# An antibody Fv against the iron donor protein CyaY

The target, CyaY from Pseudomonadota: MIESDFLQLTEKTFEEAEAFADANYPNSDSYREGNVLTIELEDGPSVVINRQEAMQEMWLAAPSGGFHFKHDADGSLRCTRDGVLFETYLQRALEGR

The starting Fv: VH: EVKLVESGGGLVAPGGSLKLSCAASGFTLGYYSMSWVRQTPEKRLEWVAYIIAYGVPTYYPDTVKGRFTISRDNAKNTLYLQMSSLKSEDTAIYYCIRSTTRTNYWGQGTTLTVSS VL: DVLMTQTPLSLPVSLGDQASISCRSSQTLLDSKGNKRLEWYLQKPGQSPKLLIYRASNRASGVPDRFSGSGSGTDFTLKISRVEAEDLGVYYCFQRLDGTGTFGGGTKLEIK

The predicted pose of the binder on its target:
Amino acid sequence: MIESDFLQLTEKTFEEAEAFADANYPNSDSYREGNVLTIELEDGPSVVINRQEAMQEMWLAAPSGGFHFKHDADGSLRCTRDGVLFETYLQRALEGR
Amino acid sequence: EVKLVESGGGLVAPGGSLKLSCAASGFTLGYYSMSWVRQTPEKRLEWVAYIIAYGVPTYYPDTVKGRFTISRDNAKNTLYLQMSSLKSEDTAIYYCIRSTTRTNYWGQGTTLTVSS
Amino acid sequence: DVLMTQTPLSLPVSLGDQASISCRSSQTLLDSKGNKRLEWYLQKPGQSPKLLIYRASNRASGVPDRFSGSGSGTDFTLKISRVEAEDLGVYYCFQRLDGTGTFGGGTKLEIK
Repeated sequence: MIESDFLQLTEKTFEEAEAFADANYPNSDSYREGNVLTIELEDGPSVVINRQEAMQEMWLAAPSGGFHFKHDADGSLRCTRDGVLFETYLQRALEGR
Repeated sequence: EVKLVESGGGLVAPGGSLKLSCAASGFTLGYYSMSWVRQTPEKRLEWVAYIIAYGVPTYYPDTVKGRFTISRDNAKNTLYLQMSSLKSEDTAIYYCIRSTTRTNYWGQGTTLTVSS
Repeated sequence: DVLMTQTPLSLPVSLGDQASISCRSSQTLLDSKGNKRLEWYLQKPGQSPKLLIYRASNRASGVPDRFSGSGSGTDFTLKISRVEAEDLGVYYCFQRLDGTGTFGGGTKLEIK
């Protein structure tokens, strides 16, 4: 994937993740620090999304573990182990799953 | 029930090294971003290190960059601050902090004195 | 690094007075979502600092409504509408917009 396309797609992914957290977890706070998006739940552990530019991956960390995502041929962001969408993993992480 | 307890402070000569510890209880330390803040004898507060939850992205101000290293050991639920090339201006009370936007928890502090 | 300039350095008051403390940053503290990433802390004698205000204007839990924060961009103000004895101590502003944090120099609120 061209590097500028990766950065553009992942910026949209960051924005969508923040919007999802804001809409569904109104007491949460999310903020960016470079390639890192932190989502703080009100009384729960953080969920962290980290862009790995050199590997062209997005990484998600939550109490359940760390997960790695790459874009498929259609541009969907999928877990490298099971092919499940990033959005599904984000929802699970924010639900405590 | 969140508790942070710093230890490892003491008297060190200029140019020396020291490692501070912060034992966490009541929460899993690795799930949170953590900081070290120091308070000088003049009562100034200075942030000196920050580590992001789950990973190892770390941040330092220019005053300590290259001399201080924040780290954690998740198995021991403990945060560390490794300090080297210590200077008299590093003399301070060092606090361990779990901070979020709406809340933060400060330890009681541990004192470092750098003096000849 | 972002410089935080806090004024005054010392603020002598009588109980019941209004108090106003200023904090100025060398660059905007507005994040990409429009949040103002500025905090206020109070350190009472013999204690560690405690959070009063987050995101410039939101009171932390348990903070009385006589404390209010305001400001935008680079200029921020903490106001105490009627000073009480438990409000005495040193006030600090703090920013951490991009992973690096900076405190103001502190303002000592003390009785005349």

Binder residues and replacements carry the prefix HC (heavy chain) or LC (light chain), and unprefixed residues belong to the target. Numbering is sequential along each chain and follows no antibody scheme.

The site lies mostly on the target's strands. It includes the acidic Asp29, Glu33 and Glu40, a nonpolar patch around Val36 and Val48, and Pro45 and Pro63 nearby. Every structure and binding effect described here is a computed prediction, not a measurement. Each mutant is built on the baseline, the best design so far, and compared with it.

## The heavy-chain loops

The binder is altered by HC T101I, and its predicted grip on the target loosens. HC Thr101, in CDR-H3, hydrogen-bonds to Asp29 and Glu40. Isoleucine has no hydroxyl and only rests against Ser28 and Asp29, and the backbone bond to Glu40 goes too. A polar side chain seems better suited to these carboxylates.

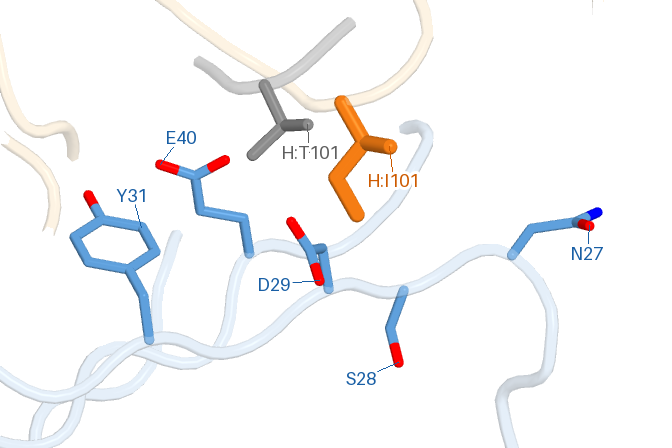
HC T101I near Asp29 and Glu40, with the old side chain gray, the new one orange and target residues blue. Dashes in these pictures mark polar contacts in a single prediction; the discussion ignores those that don't recur across predictions.

When you put HC Y31D into CDR-H1, predicted affinity falls sharply. Like the tyrosine, the aspartate touches Pro45 and Pro63 and keeps a backbone hydrogen bond with Ser46, so these contacts do not explain the drop. Plausibly, a small charged group covers prolines poorly, and an acidic target repels it.

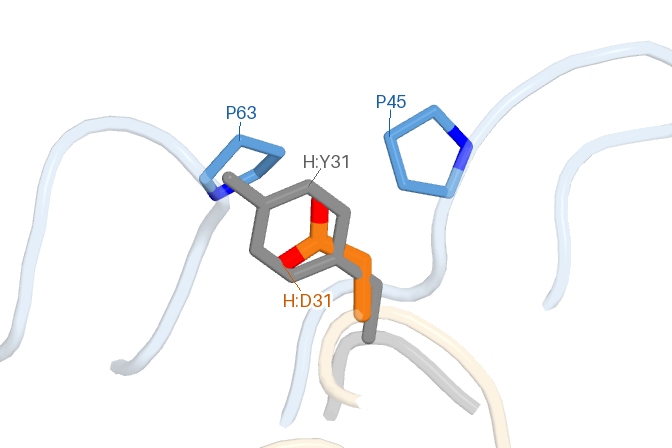
HC Y31D with Pro45 and Pro63.

The consequence of HC I52A is greatly weakened binding in the model. HC Ile52, in CDR-H2, lies against Val36 and Val48, whereas alanine reaches neither. Neighbouring HC Tyr54 also loses touch with Pro63. The short side chain probably leaves the nonpolar patch poorly covered.

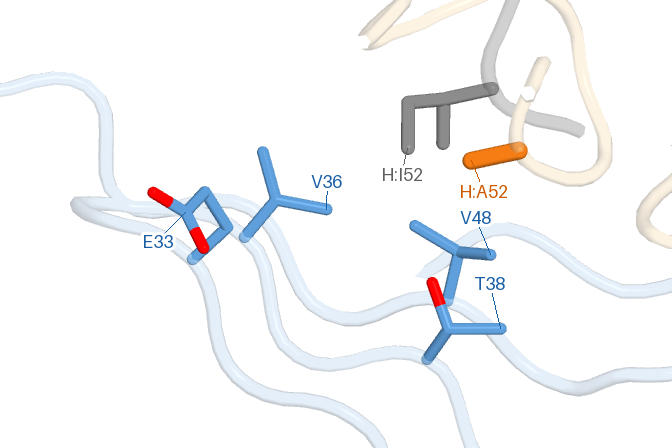
HC I52A with Val36 and Val48.

## Around the target's carboxylates

Per the model, binding after LC R37L moves neither up nor down. This CDR-L1 arginine forms a salt bridge with Asp29, bonds to the Ser30 backbone and touches the target's Tyr31. Leucine does none of this, but HC Arg102 picks up a salt bridge to Asp29, which may compensate. The baseline is still the starting design.

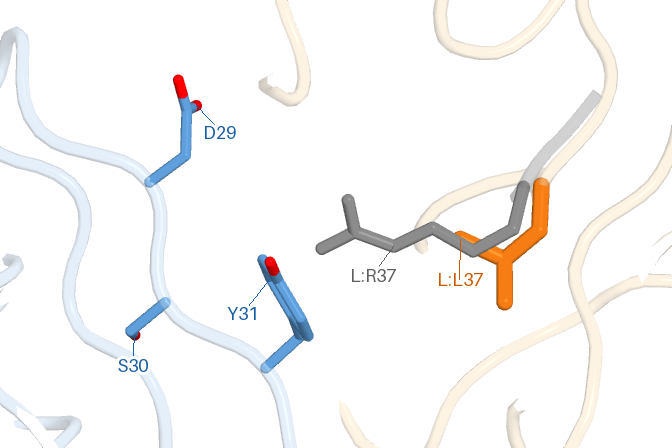
LC R37L with Asp29, Ser30 and the target's Tyr31.

With HC T100R in CDR-H3, the predicted grip tightens. The threonine only leans against Glu40. Arginine keeps that contact and adds hydrogen bonds to Ser46 and the backbones of Leu41 and Gly44, while HC Tyr32 also bonds to the Gly44 backbone. At Asp29, HC Arg102 gains a salt bridge as LC Arg37 and HC Thr101 lose their bonds.

Arginine's reach and hydrogen-bond donors likely account for the gain, helped by a charge that complements the acidic surface. This mutant becomes the baseline.

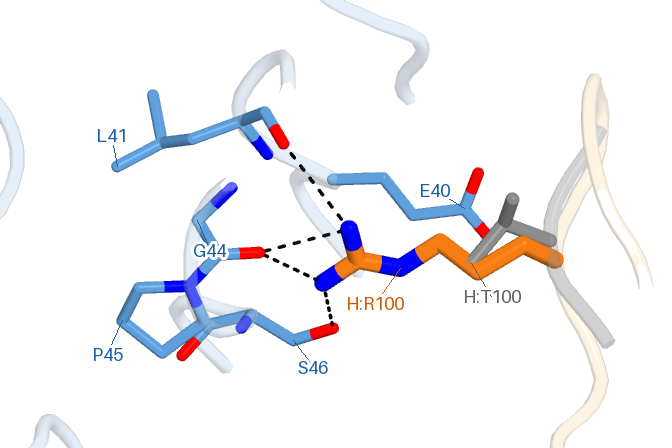
HC T100R with Glu40, Leu41, Gly44 and Ser46.

When you put LC D98N into CDR-L3, predicted affinity holds. The aspartate only grazes Glu33 and Gly34, and asparagine only grazes Glu33. Removing a negative charge this peripheral apparently matters little, and the replacement is not kept.

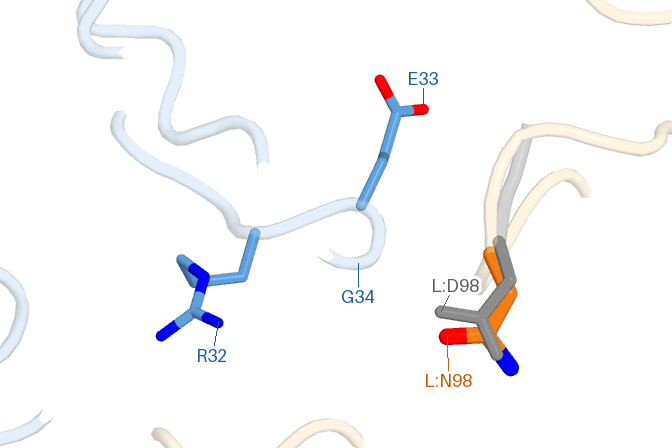
LC D98N with Glu33 and Gly34.

## The valine patch and its surroundings

The consequence of HC P57A is strengthened binding in the model. The proline touches Val36, and alanine makes no lasting contact. However, adjacent HC Val56 now settles against Val36 and Val48. Removing proline's rigid ring may let CDR-H2 fit the patch better, so the benefit appears to come through a neighbour. The baseline now carries HC T100R and HC P57A.

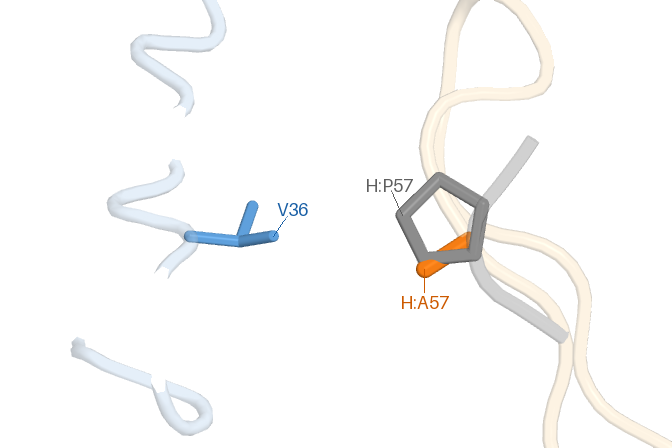
HC P57A with Val36.

Computed binding after HC Y50L stays level with the baseline. The CDR-H2 tyrosine touches and hydrogen-bonds to Glu33, while leucine has no stable target contact. New hydrogen bonds, from LC Arg96 to the target's Tyr31 and from the LC Gly99 backbone to Glu33, may offset the loss. The baseline keeps tyrosine.

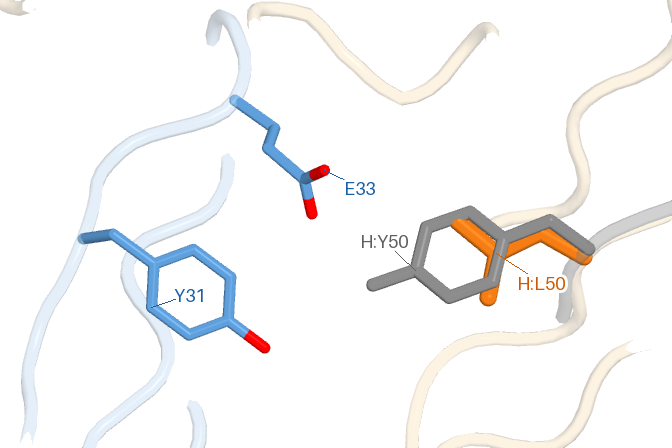
HC Y50L with Glu33 and the target's Tyr31.

The binder is altered by HC Y31W, and its predicted grip remains as it was. Tryptophan preserves the contacts with Pro45 and Pro63 and the backbone bond with Ser46. Set beside the aspartate mutant, this suggests that the position favors a broad, uncharged ring, with no gain from enlarging it. Tyrosine stays.

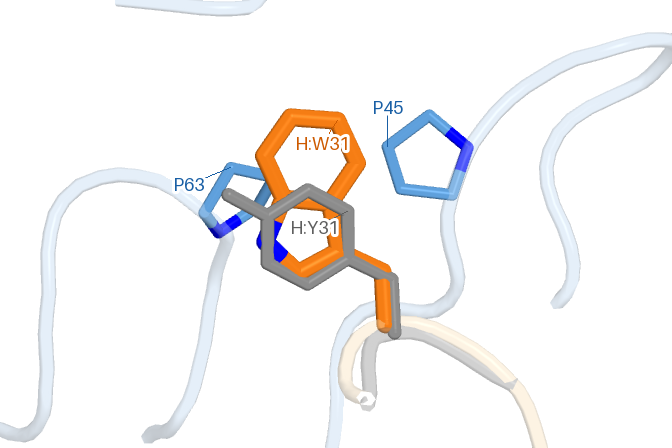
HC Y31W with Pro45 and Pro63.

When you put LC L97I into CDR-L3, predicted affinity is essentially unchanged. Leucine brushes Arg32 and Glu33, and isoleucine brushes only Arg32. Moving a branch point so far out on the rim probably alters little, and the baseline stands.

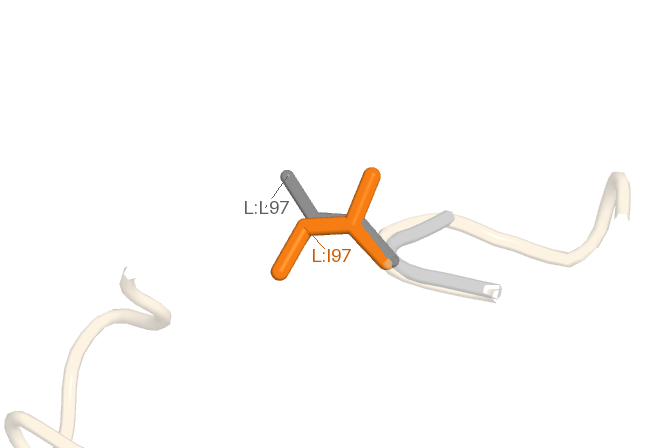
LC L97I, with no target residue close enough to be drawn.

## CDR-H3 and CDR-H2 along the strands

The consequence of HC R102L is preserved binding in the model, despite considerable rearrangement. The arginine touches Asn27 and forms a salt bridge with Asp29. Leucine instead lies along Ser28, Asp29, Glu40, Leu41 and Glu42, with a backbone bond to Glu40. Meanwhile, HC Arg100 trades its bonds to Leu41 and Gly44 for a salt bridge with Glu33. CDR-H3 seems to have comparable ways to sit here, and the baseline is retained.

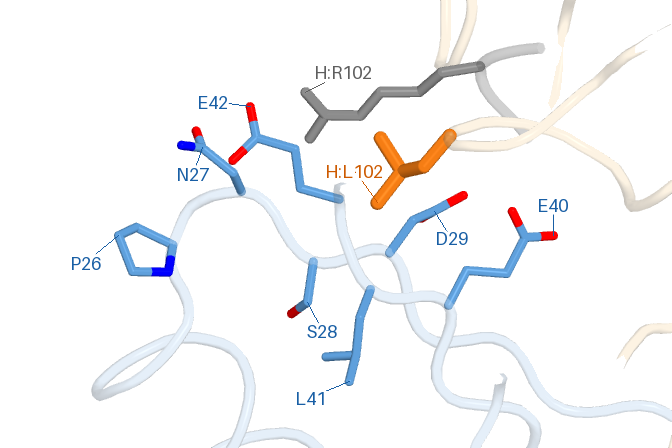
HC R102L with Asn27, Asp29, Glu40, Leu41 and Glu42.

Per the model, binding after HC Y54L moves downward. The tyrosine spans Ser46, Val48, Ala61, Ala62 and Pro63, and hydrogen-bonds to the Ser46 backbone. Leucine reaches only the alanines, and HC Arg100 loses its own bond to Ser46. Nonpolar character alone seems insufficient, although this mutant cannot separate the value of the ring from that of its hydroxyl.

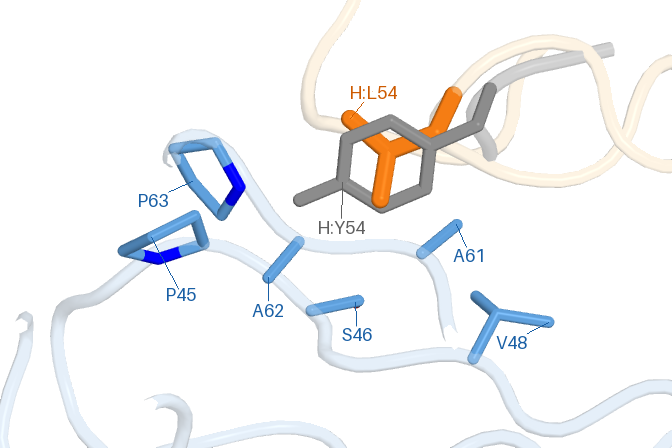
HC Y54L with Ser46, Val48, Ala61, Ala62 and Pro63.

## The light-chain rim and the valine patch

With LC R55Y in CDR-L2, the predicted grip is much the same. The arginine's salt bridge with Asp29 gives way to a glancing tyrosine contact. That bridge may be worth little because HC Arg102 also pairs with Asp29. The replacement is not adopted.

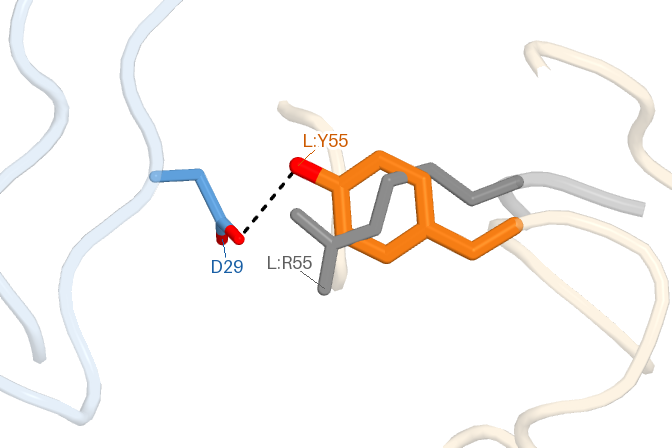
LC R55Y with Asp29.

When you put LC L97F into the binder, predicted affinity holds. Phenylalanine loses even leucine's faint contacts with Arg32 and Glu33, while LC Asp98 gains a bond to the Gly34 backbone, as it does in the isoleucine mutant. The extra bulk appears to find nothing to cover, and leucine stays.

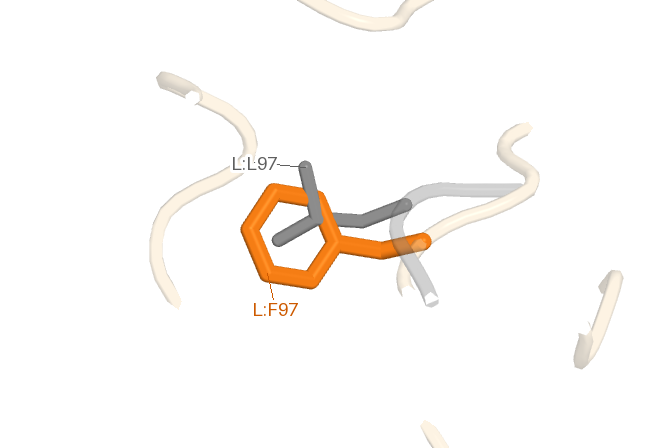
LC L97F, with no target residue close enough to be drawn.

HC I52V leaves computed binding about where it was. Valine gives up Val36 but still meets Val48, which alanine does not. A branched nonpolar side chain that reaches the patch may be enough, particularly with HC Val56 now alongside. The baseline keeps isoleucine.

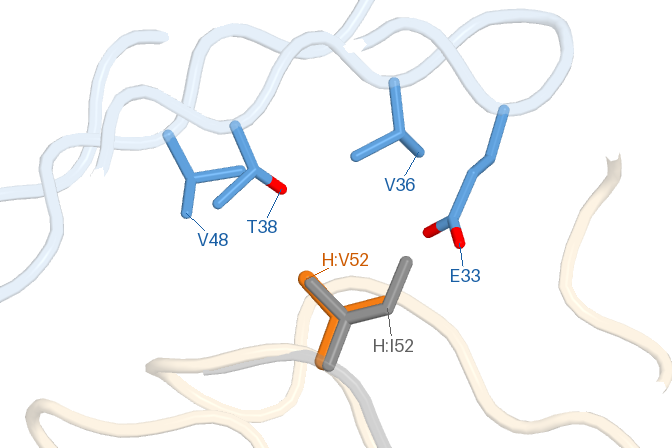
HC I52V with Val36 and Val48.

Per the model, binding after LC R55N neither rises nor falls. Asparagine loses the Asp29 salt bridge and makes no lasting contact in its place. Together with the tyrosine mutant, this suggests that the bridge is dispensable in this baseline, which stays as it is.

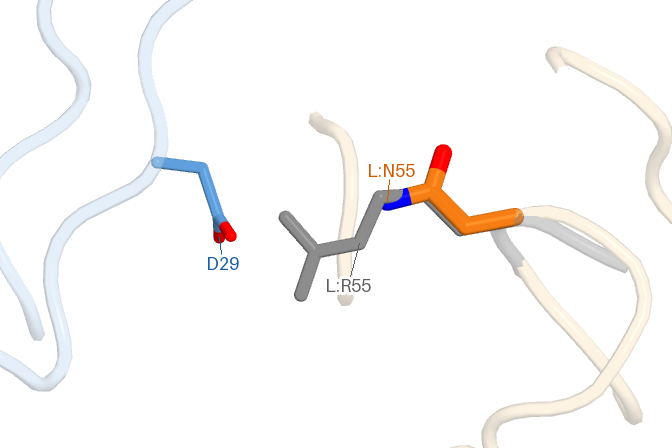
LC R55N with Asp29.

## What CyaY wants from a binder

The best design carries HC T100R and HC P57A. It is predicted to bind far better than the start, with an interface modelled at high confidence.

Its sequence: VH: EVKLVESGGGLVAPGGSLKLSCAASGFTLGYYSMSWVRQTPEKRLEWVAYIIAYGVATYYPDTVKGRFTISRDNAKNTLYLQMSSLKSEDTAIYYCIRSRTRTNYWGQGTTLTVSS VL: DVLMTQTPLSLPVSLGDQASISCRSSQTLLDSKGNKRLEWYLQKPGQSPKLLIYRASNRASGVPDRFSGSGSGTDFTLKISRVEAEDLGVYYCFQRLDGTGTFGGGTKLEIK

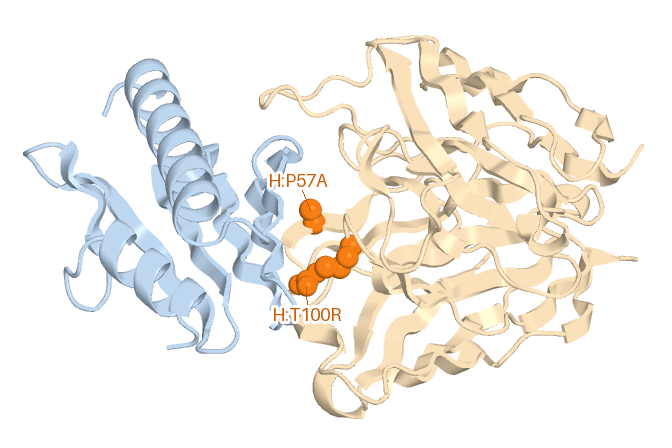
The final complex, with the target pale blue, the binder pale orange and the side chains that differ from the start as orange spheres.

The predictions favor an interface carried mainly by the heavy chain. They call for an aromatic ring at HC 31 against Pro45 and Pro63, and tyrosine at HC 54 between Ser46 and Pro63. The valine patch suits isoleucine or valine at HC 52, with alanine preferred to proline at HC 57, apparently so that HC Val56 can join in. Near Glu40, the favored pair is arginine at HC 100 and a hydrogen-bonding threonine at HC 101.

HC 50, HC 102 and LC 37, 55, 97 and 98 tolerate the replacements tried singly, so a modelled salt bridge is not necessarily an important one. The changes to avoid, by these predictions, are an acidic residue at HC 31, a very short side chain at HC 52, and aliphatic substitutes for HC Tyr54 or HC Thr101.